Biochemist: The target is an HPr family phosphocarrier protein from Enorma: MGTDGSCFATVTVRLPDGLHVALAYELAALIKTFDAKVSMRSWRREQAIRNGNDLLKLALRDGDSVDVSCSGSDAQALLDAVKGFLSGS

The starting nanobody, numbered sequentially along its chain, is: DVQLQESGGGLVQAGGSLRLSCAASGSILSFDLVGWWRQAPGKEREFVARIFKSGSIYLADSVKGRFTISIDSAENTLALQMNRLKPEDTAVYYCFAFDGGFYWGQGTQVTVSS

A model of the two together, with the target as the first chain:
């Protein structure tokens, strides 16, 4: 299994006002509580997420599809949390 | 509506210990994860520690080996035991909980004098 501490999902964004500044910083805060790393791809733009500014670069809007990739010891838990944040909060 | 209330902050000399508590209006174990952040004057908020409902713990490198996080289910509280405190630990400490959305406490001041 080598380095297969990774997981992936495609998420439809359900945020009426998109991933604006305040939500981007909240999501970045959430990500930091996991022992894992995440990258996101929307259309042709891909971003390793280290902070809220990285999330803002993706310009995610309500209805967008985003590919979410997580790696690390908390990868699946982080993926689940990110999916919940983007599509169900 | 979930409410979180921190307590236990105060002034302590360097090398000392302090125990923070966070009480929740509902069951603390109903959240997917709970934990602590802190914010020093003029700095951005900084992650400190969290514990999953399952008991899995993650601590920031800056506090690893010095801080311990736990849930007291009998008291329905989240605790942060802070040992070997340093002046750089001076901050407002915020309890947080997550269950699909964030809930934040109002914060408690910790001041570590040299």
């Amino acid at each position: 299994m080598g380095t297969d501490g990774s997981c992936f999902a495609t998420v439809t964004v359900r945020l009426p006002d998109g991933l604006h500044v305040a939500l981007a910083y909240e999501l970045a805060a959430l990500i930091k509580t996991f022992d894992a790393k995440v990258s996101m791809r929307s259309w042709r733009r891909e971003q390793a997420i280290r902070n809220g500014n990285d999330l803002l670069k993706l310009a995610l809007r309500d209805g967008d599809s985003v590919d979410v990739s997580c790696s690390g010891s908390d990868a699946q838990a982080l993926l689940d949390a990110v999916k919940g944040f983007l599509s169900g909060s | 509506d979930v409410q979180l209330q921190e307590s236990g902050g105060g002034l302590v000399q360097a090398g000392g210990s302090l125990r923070l508590s966070c009480a929740a209006s509902g069951s603390i174990l109903s959240f997917d994860l709970v934990g602590w952040w802190r914010q020093a004057p003029g700095k951005e908020r900084e992650f400190v520690a969290r514990i999953f409902k399952s008991g899995s713990i993650y601590l920031a490198d800056s506090v690893k080996g010095r801080f311990t996080i736990s849930i007291d289910s009998a008291e329905n509280t989240l605790a942060l035991q802070m040992n070997r405190l340093k002046p750089e630990d001076t901050a407002v400490y915020y309890c947080f909980a997550f269950d699909g959305g964030f809930y934040w406490g109002q914060g408690t001041q910790v001041t570590v004098s040299s």

Structural biologist: Every structure and outcome here is a computed prediction, not a laboratory measurement.

Biochemist: Take binder mutations R50F, F96L, G100A and F102Y. R50 in CDR2 hydrogen-bonds to target T33's backbone and pairs with target D74. In CDR3, F96 touches target T33, F102 covers target E26, A29 and L30, and G100 has no steady contact. Is my colleague right to expect weaker binding?

Structural biologist: Yes, far weaker in the prediction, with no reliable pose. Phenylalanine cannot replace arginine's salt bridge, which may contribute.

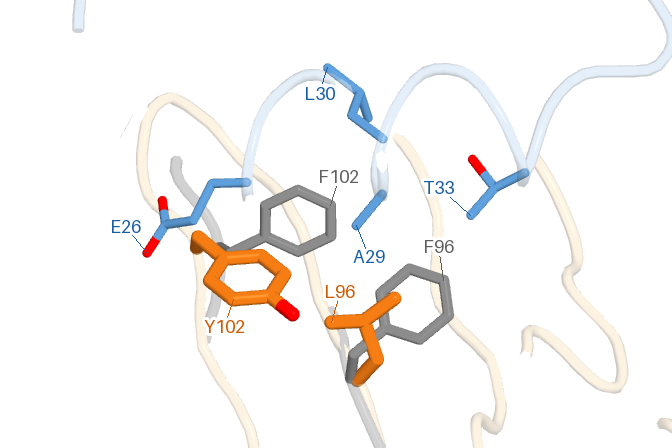
F102Y and F96L overlaid on the earlier pose near target E26, A29, L30 and T33, with old side chains gray, new ones orange and target residues blue. Here and below, any dashes link polar atoms that lie close in one sampled model; the discussion ignores those that don't recur across predictions.

Biochemist: L33 in CDR1, and F52 and Y58 in CDR2, all touch target F34. With L33F, R50K, F52I and Y58L, would predicted binding strengthen?

Structural biologist: No, it weakens greatly, and no convincing complex forms. Lysine keeps the charge, but perhaps not arginine's reach.

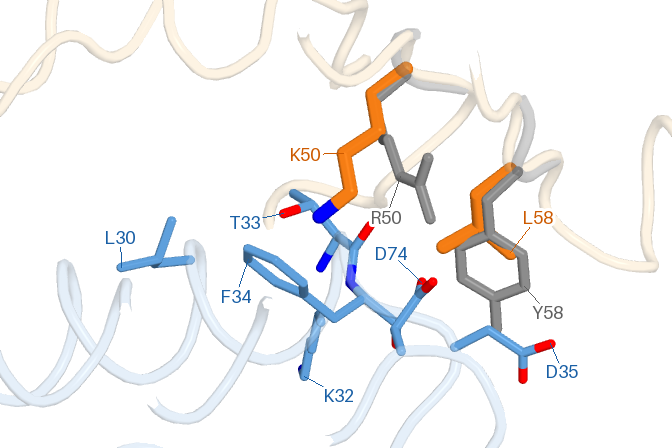
R50K and Y58L overlaid on the earlier pose near target T33, F34, D35 and D74.

Biochemist: Do F96Y and F102I, replacing the rings against target T33 and L30, enhance predicted affinity?

Structural biologist: No, it is much diminished, and the placement is uncertain. The added hydroxyl may be hard to bury.

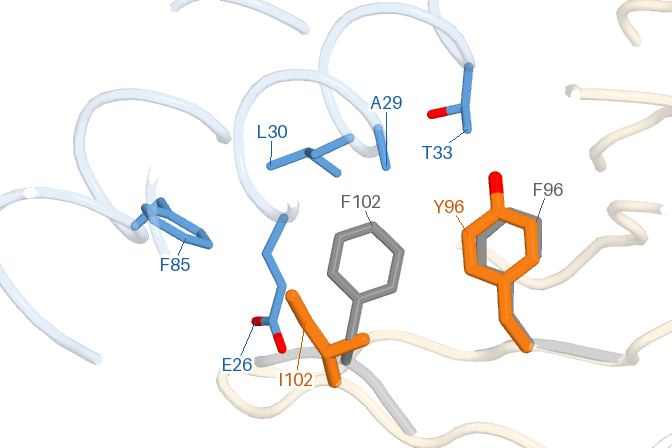
F102I and F96Y overlaid on the earlier pose near target E26, L30 and T33.

Biochemist: Next come S56K, Y58R, F98Y and D99K. Y58 lies against target T33, F34 and D35, and F98 against target L30; the others lack steady contacts. Should I expect poorer binding?

Structural biologist: No, stronger binding is predicted, making this the best design so far. K56 forms a salt bridge with target D74 and hydrogen-bonds to target S73's backbone. R58 bonds to target K32's backbone, Y98 keeps the old contact, and K99 stays free. Positive charge plausibly suits this acidic patch, though no mutation is isolated.

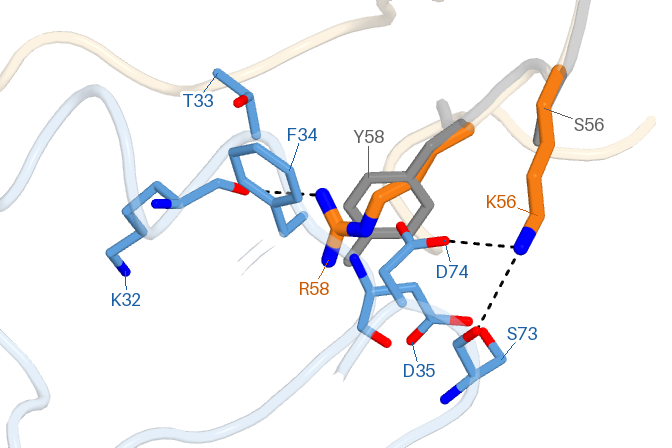
Y58R and S56K near target K32, D35, S73 and D74.

Biochemist: If that design carried R58Y and Y98R, changing the contacts with target K32 and L30, would modelled binding improve?

Structural biologist: No, it falls steeply, without a dependable pose. The start tolerated Y58, so I suspect the charge beside hydrophobic target L30.

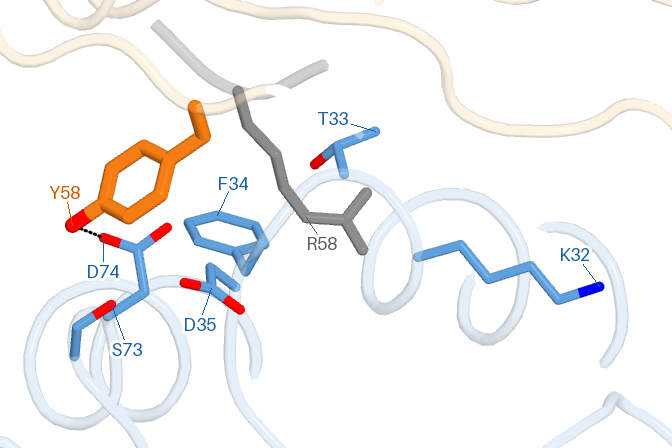
R58Y near target K32, F34 and D35.

Biochemist: Consider F52L, G101K and F102L. F52 touches target F34, D74 and A77; G101 grazes target E26; F102 covers target E26, A29 and L30. Is predicted affinity enhanced?

Structural biologist: Yes, and all three carry forward. L52 retains target F34, L102 retains target E26 and L30, and K101 has no steady partner. Binder Y98 gains a hydrogen bond to target A81's backbone, while binder W37 and R58 reach target T33. Smaller side chains may let their neighbors settle closer.

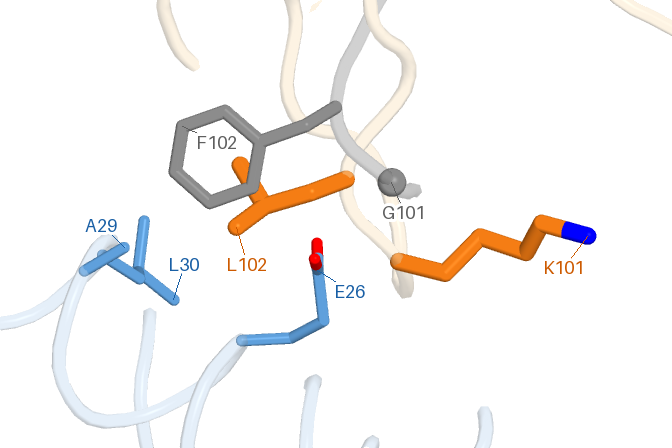
F102L and G101K near target E26, A29 and L30.

Biochemist: R50Y, K56Y, F96Q and L102R replace both partners of target D74, plus residues against target T33 and L30. Is binding expected to suffer?

Structural biologist: Yes, severely; no pose is trustworthy. Losing two salt bridges while making hydrophobic contacts polar probably explains it.

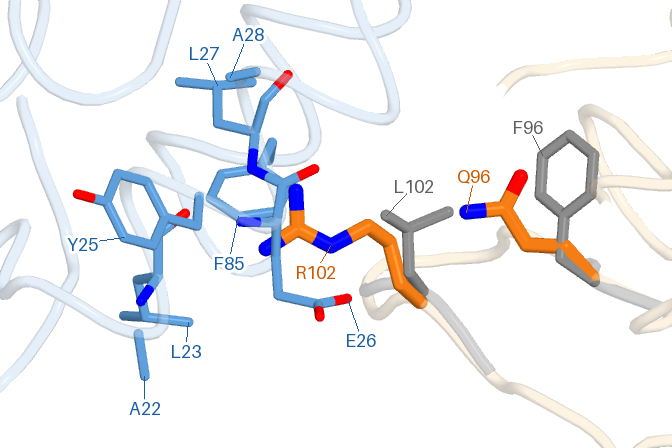
L102R and F96Q overlaid on the earlier pose near target Y25, E26 and F85.

Biochemist: L52 touches target F34, R58 bonds to the backbone at target K32 and T33, and Y98 to that at target A81 and F85. Would L52F, R58A and Y98F strengthen predicted binding?

Structural biologist: No, it stays about the same, so they are not kept. A58 loses contact, and F98 keeps the packing without the hydrogen bonds. F52 regains target D74 and A77, possibly compensating.

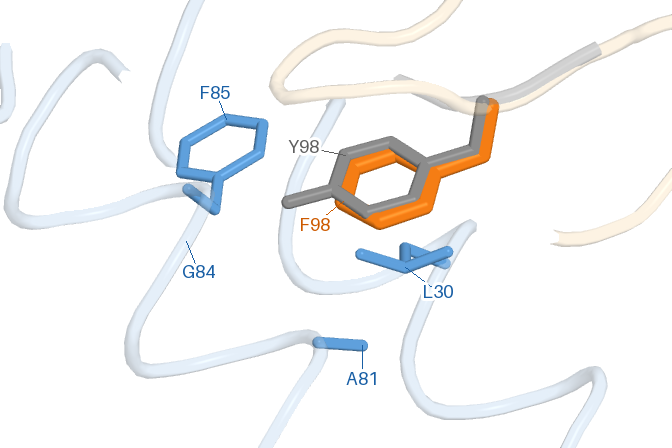
Y98F near target L30, A81 and F85.

Biochemist: Do L52G, Y98F and L102A, trimming residues against target F34, F85 and L30 respectively, raise computed affinity?

Structural biologist: No, it drops sharply, with no clear binding mode. Y98F was just tolerated, so stripping both leucines seems the likelier cause.

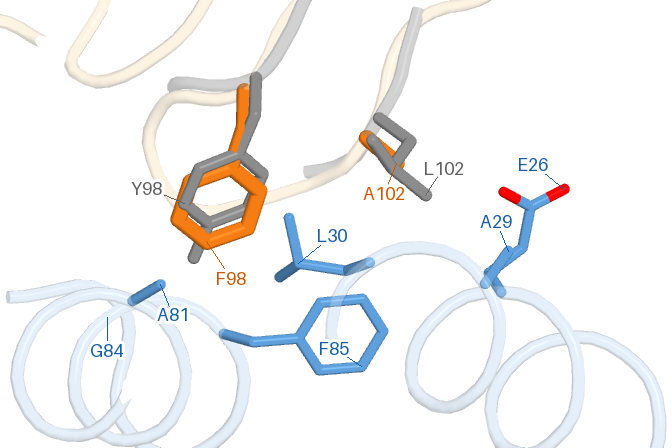
Y98F and L102A near target E26, L30, A81 and F85.

Biochemist: Now L33T, Y98D, G100T and L102Y. L33 touches target F34, Y98 and L102 share target L30, and G100 brushes target G84, F85 and S89. Is poorer binding predicted?

Structural biologist: Yes, much poorer, in a different pose. Binder T33, D98 and Y102 gather around target A22. Aspartate presumably suits the original hydrophobic patch badly.

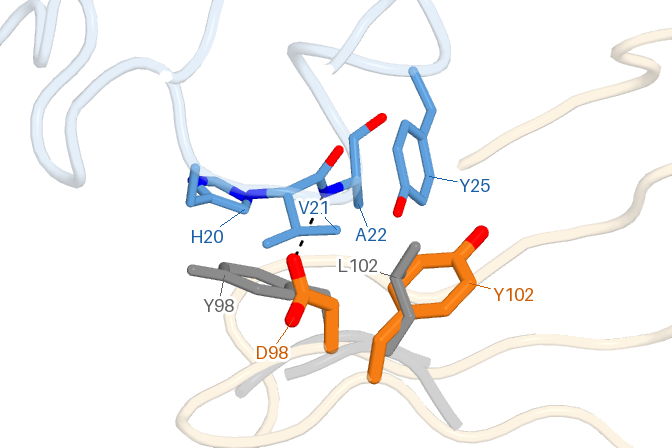
Y98D and L102Y near target H20, V21, A22 and Y25, with the old binder overlaid on the new pose.

Biochemist: With L33I and R58F, both at positions touching target F34, would modelled binding get stronger?

Structural biologist: No, far weaker. Both still pack there, but F58 cannot make arginine's backbone hydrogen bonds, and binder W104 loses one to target E26. Since the earlier R58A candidate held up, the contacts don't fully explain this.

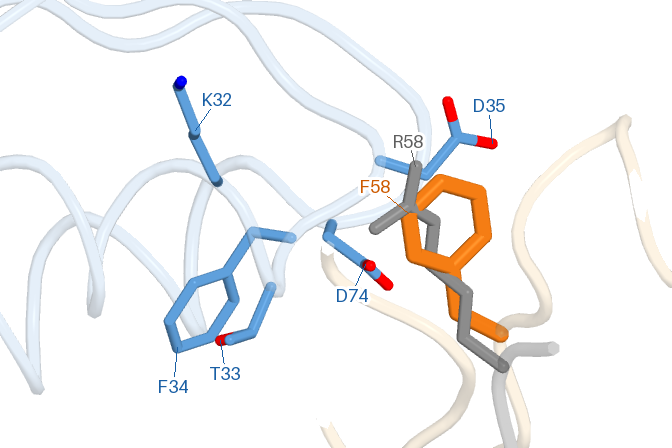
R58F near target K32, T33, F34 and D35.

Biochemist: R58Q and Y98W replace residues bonded to the target's backbone around T33 and A81. Is predicted affinity enhanced?

Structural biologist: No, greatly diminished. Q58 holds only target D35, while W98 adds target G84 but loses tyrosine's hydrogen bonds. Binder W104 again releases target E26, so the larger ring may disturb the fit.

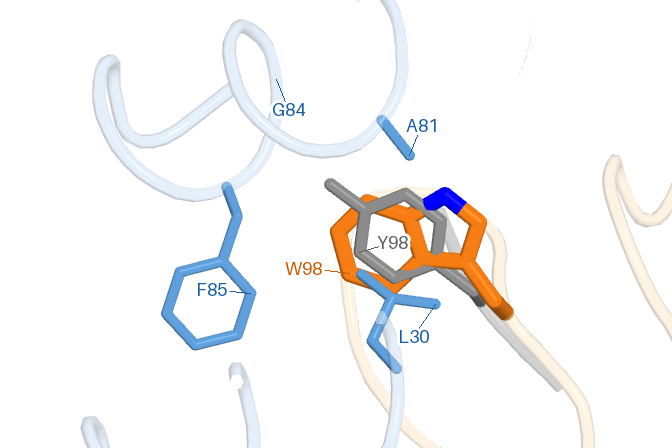
Y98W near target L30, A81, G84 and F85.

Biochemist: What about G100F and L102V? G100 only skims target G84, F85 and S89, while L102 rests on target E26 and L30. Should I expect weaker binding?

Structural biologist: No, it is predicted to be stronger, giving a new best design so far. F100 packs against target G84 and S89, V102 keeps only target E26, and binder F96 reaches target L30. The ring probably covers surface that glycine left open, although valine may also help.

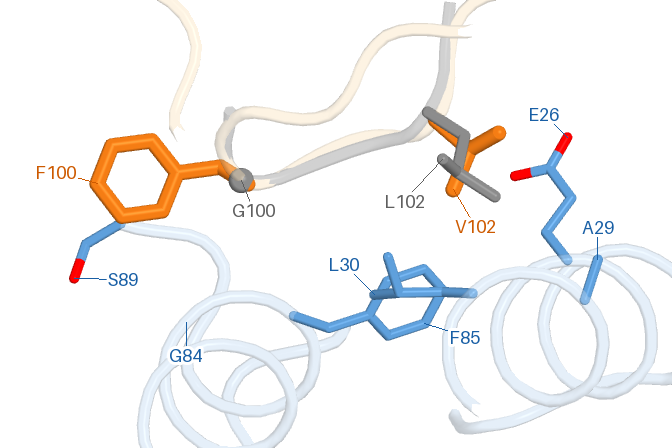
G100F and L102V near target E26, L30, G84 and S89.

Biochemist: Would L33N, R50I, F96I and F100E, changing contacts with target F34, D74, L30 and G84 respectively, strengthen predicted binding?

Structural biologist: No, it weakens drastically, leaving no credible pose. A salt bridge and two aromatic rings go together, and any could matter.

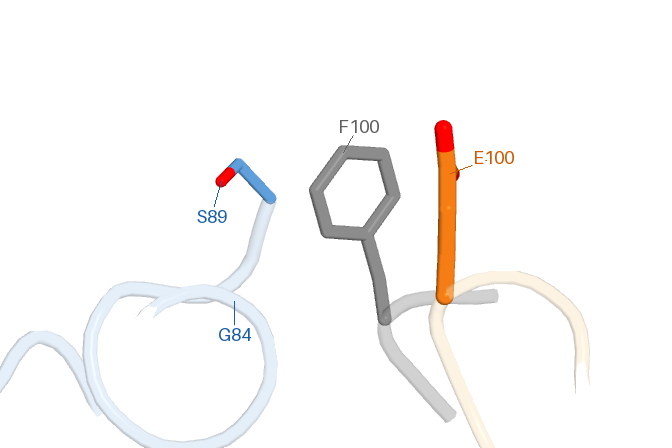
F100E near target G84 and S89.

Biochemist: L33 and R58 flank target F34, and K56 pairs with target D74. Do L33H, K56N and R58N enhance computed affinity?

Structural biologist: No, it is far lower, and the pose shifts. Binder H33 bonds to target T33 and N58 to target D74, but N56 loses contact and binder R50 loses its backbone bond. Short, neutral amides seem poor substitutes for these long, charged side chains.

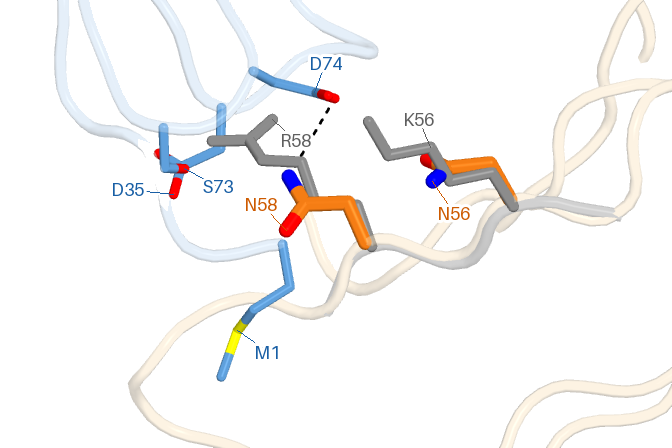
R58N and K56N near target D35, S73 and D74, with the old binder overlaid on the new pose.

Biochemist: Take L52S, K56R, Y98W and V102I, at positions touching target F34, D74, A81 and E26 respectively. Is binding expected to be poorer?

Structural biologist: Yes, much poorer. R56 keeps the salt bridge and I102 adds target L30, but S52 loses contact, and W98 loses target F85 and both hydrogen bonds. Weakened packing on both sides probably contributes.

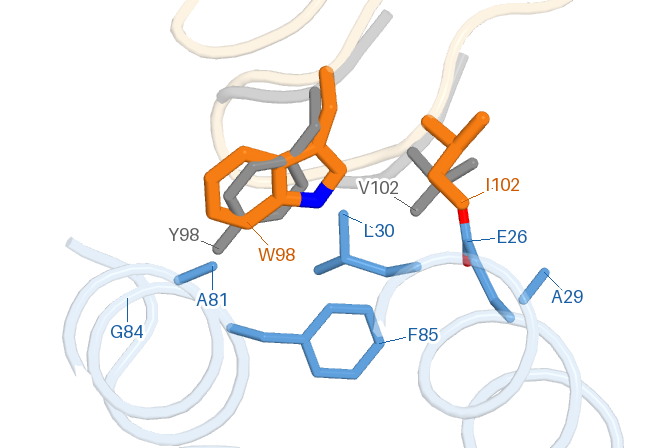
Y98W and V102I near target E26, L30, A81 and F85.

Biochemist: R50 holds target T33 and D74, and L52 touches target F34. With R50G and L52G, would modelled binding improve?

Structural biologist: No, it falls steeply, and no pose is convincing. Glycines offer neither charge nor packing, and may loosen CDR2.

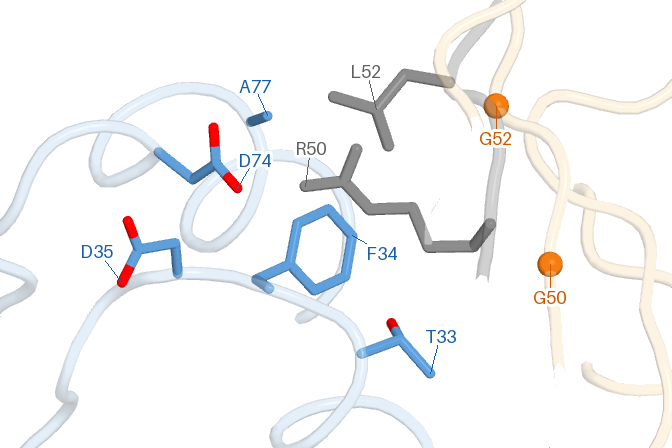
R50G and L52G near target T33, F34 and D74.

Biochemist: L33 and R58 touch target F34, F96 target L30 and T33, and V102 target E26. Do L33S, R58L, F96T and V102W enhance predicted affinity?

Structural biologist: No, it is much diminished, with uncertain placement. Small polar residues at binder positions 33 and 96 probably leave hydrophobic surface uncovered.

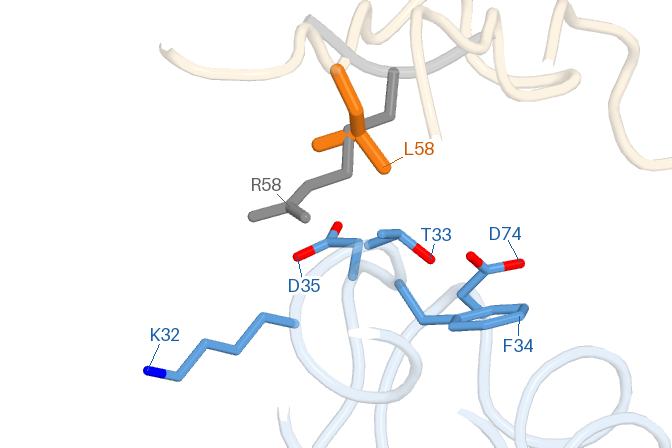
R58L near target K32, T33, F34 and D35.

Biochemist: Consider L52F, R58L and V102I. L52 touches target F34, R58 bonds to target K32 and T33, and V102 touches target E26. Is my colleague right to expect poorer binding?

Structural biologist: No, predicted binding is comparable, so nothing carries forward. L58 packs against target F34 and D35 without hydrogen bonds, and I102 reaches target L30 as binder F96 lets go. F52 adds target D74 and A77, perhaps again offsetting arginine's loss.

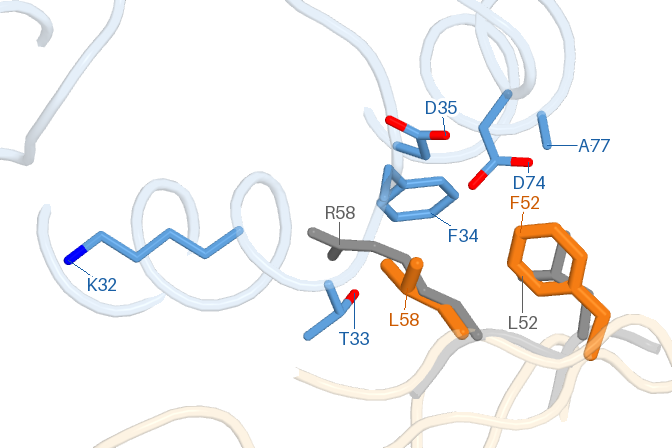
R58L and L52F near target F34, D35, D74 and A77.

Biochemist: Which design is best overall?

Structural biologist: The one combining F52L, S56K, Y58R, F98Y, D99K, G100F, G101K and F102V. It has a confidently modelled interface and is predicted to bind far better than the start: DVQLQESGGGLVQAGGSLRLSCAASGSILSFDLVGWWRQAPGKEREFVARILKSGKIRLADSVKGRFTISIDSAENTLALQMNRLKPEDTAVYYCFAYKFKVYWGQGTQVTVSS

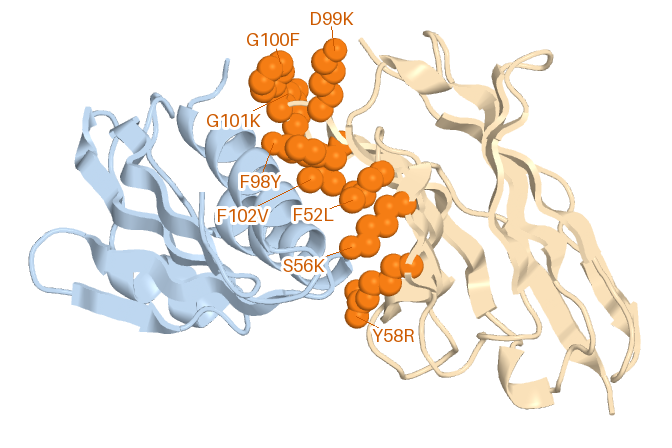
The final complex, target pale blue and binder pale orange, with side chains that differ from the start as orange spheres.

Biochemist: What does this target want from a binder?

Structural biologist: The predictions favor hydrophobic cover along the target's helical face, with positive charge at its acidic edge. Binder W37, F47 and F96 surround target T33, while binder L33 and a leucine or phenylalanine at 52 meet target F34. Binder R50 and K56 pair with target D74. Arginine at binder position 58 adds backbone hydrogen bonds, though two candidates with F52 do comparably without it.

In CDR3, they favor tyrosine or phenylalanine at 98 against target L30, A81 and F85, phenylalanine at 100 over target G84, and a medium-sized hydrophobic residue at 102 beside target E26.

They disfavor replacing binder L33, R50 or F96, putting glycine or serine at 52, and putting a charge or tryptophan at 98. Every candidate changes several residues, however, so these preferences remain inferences.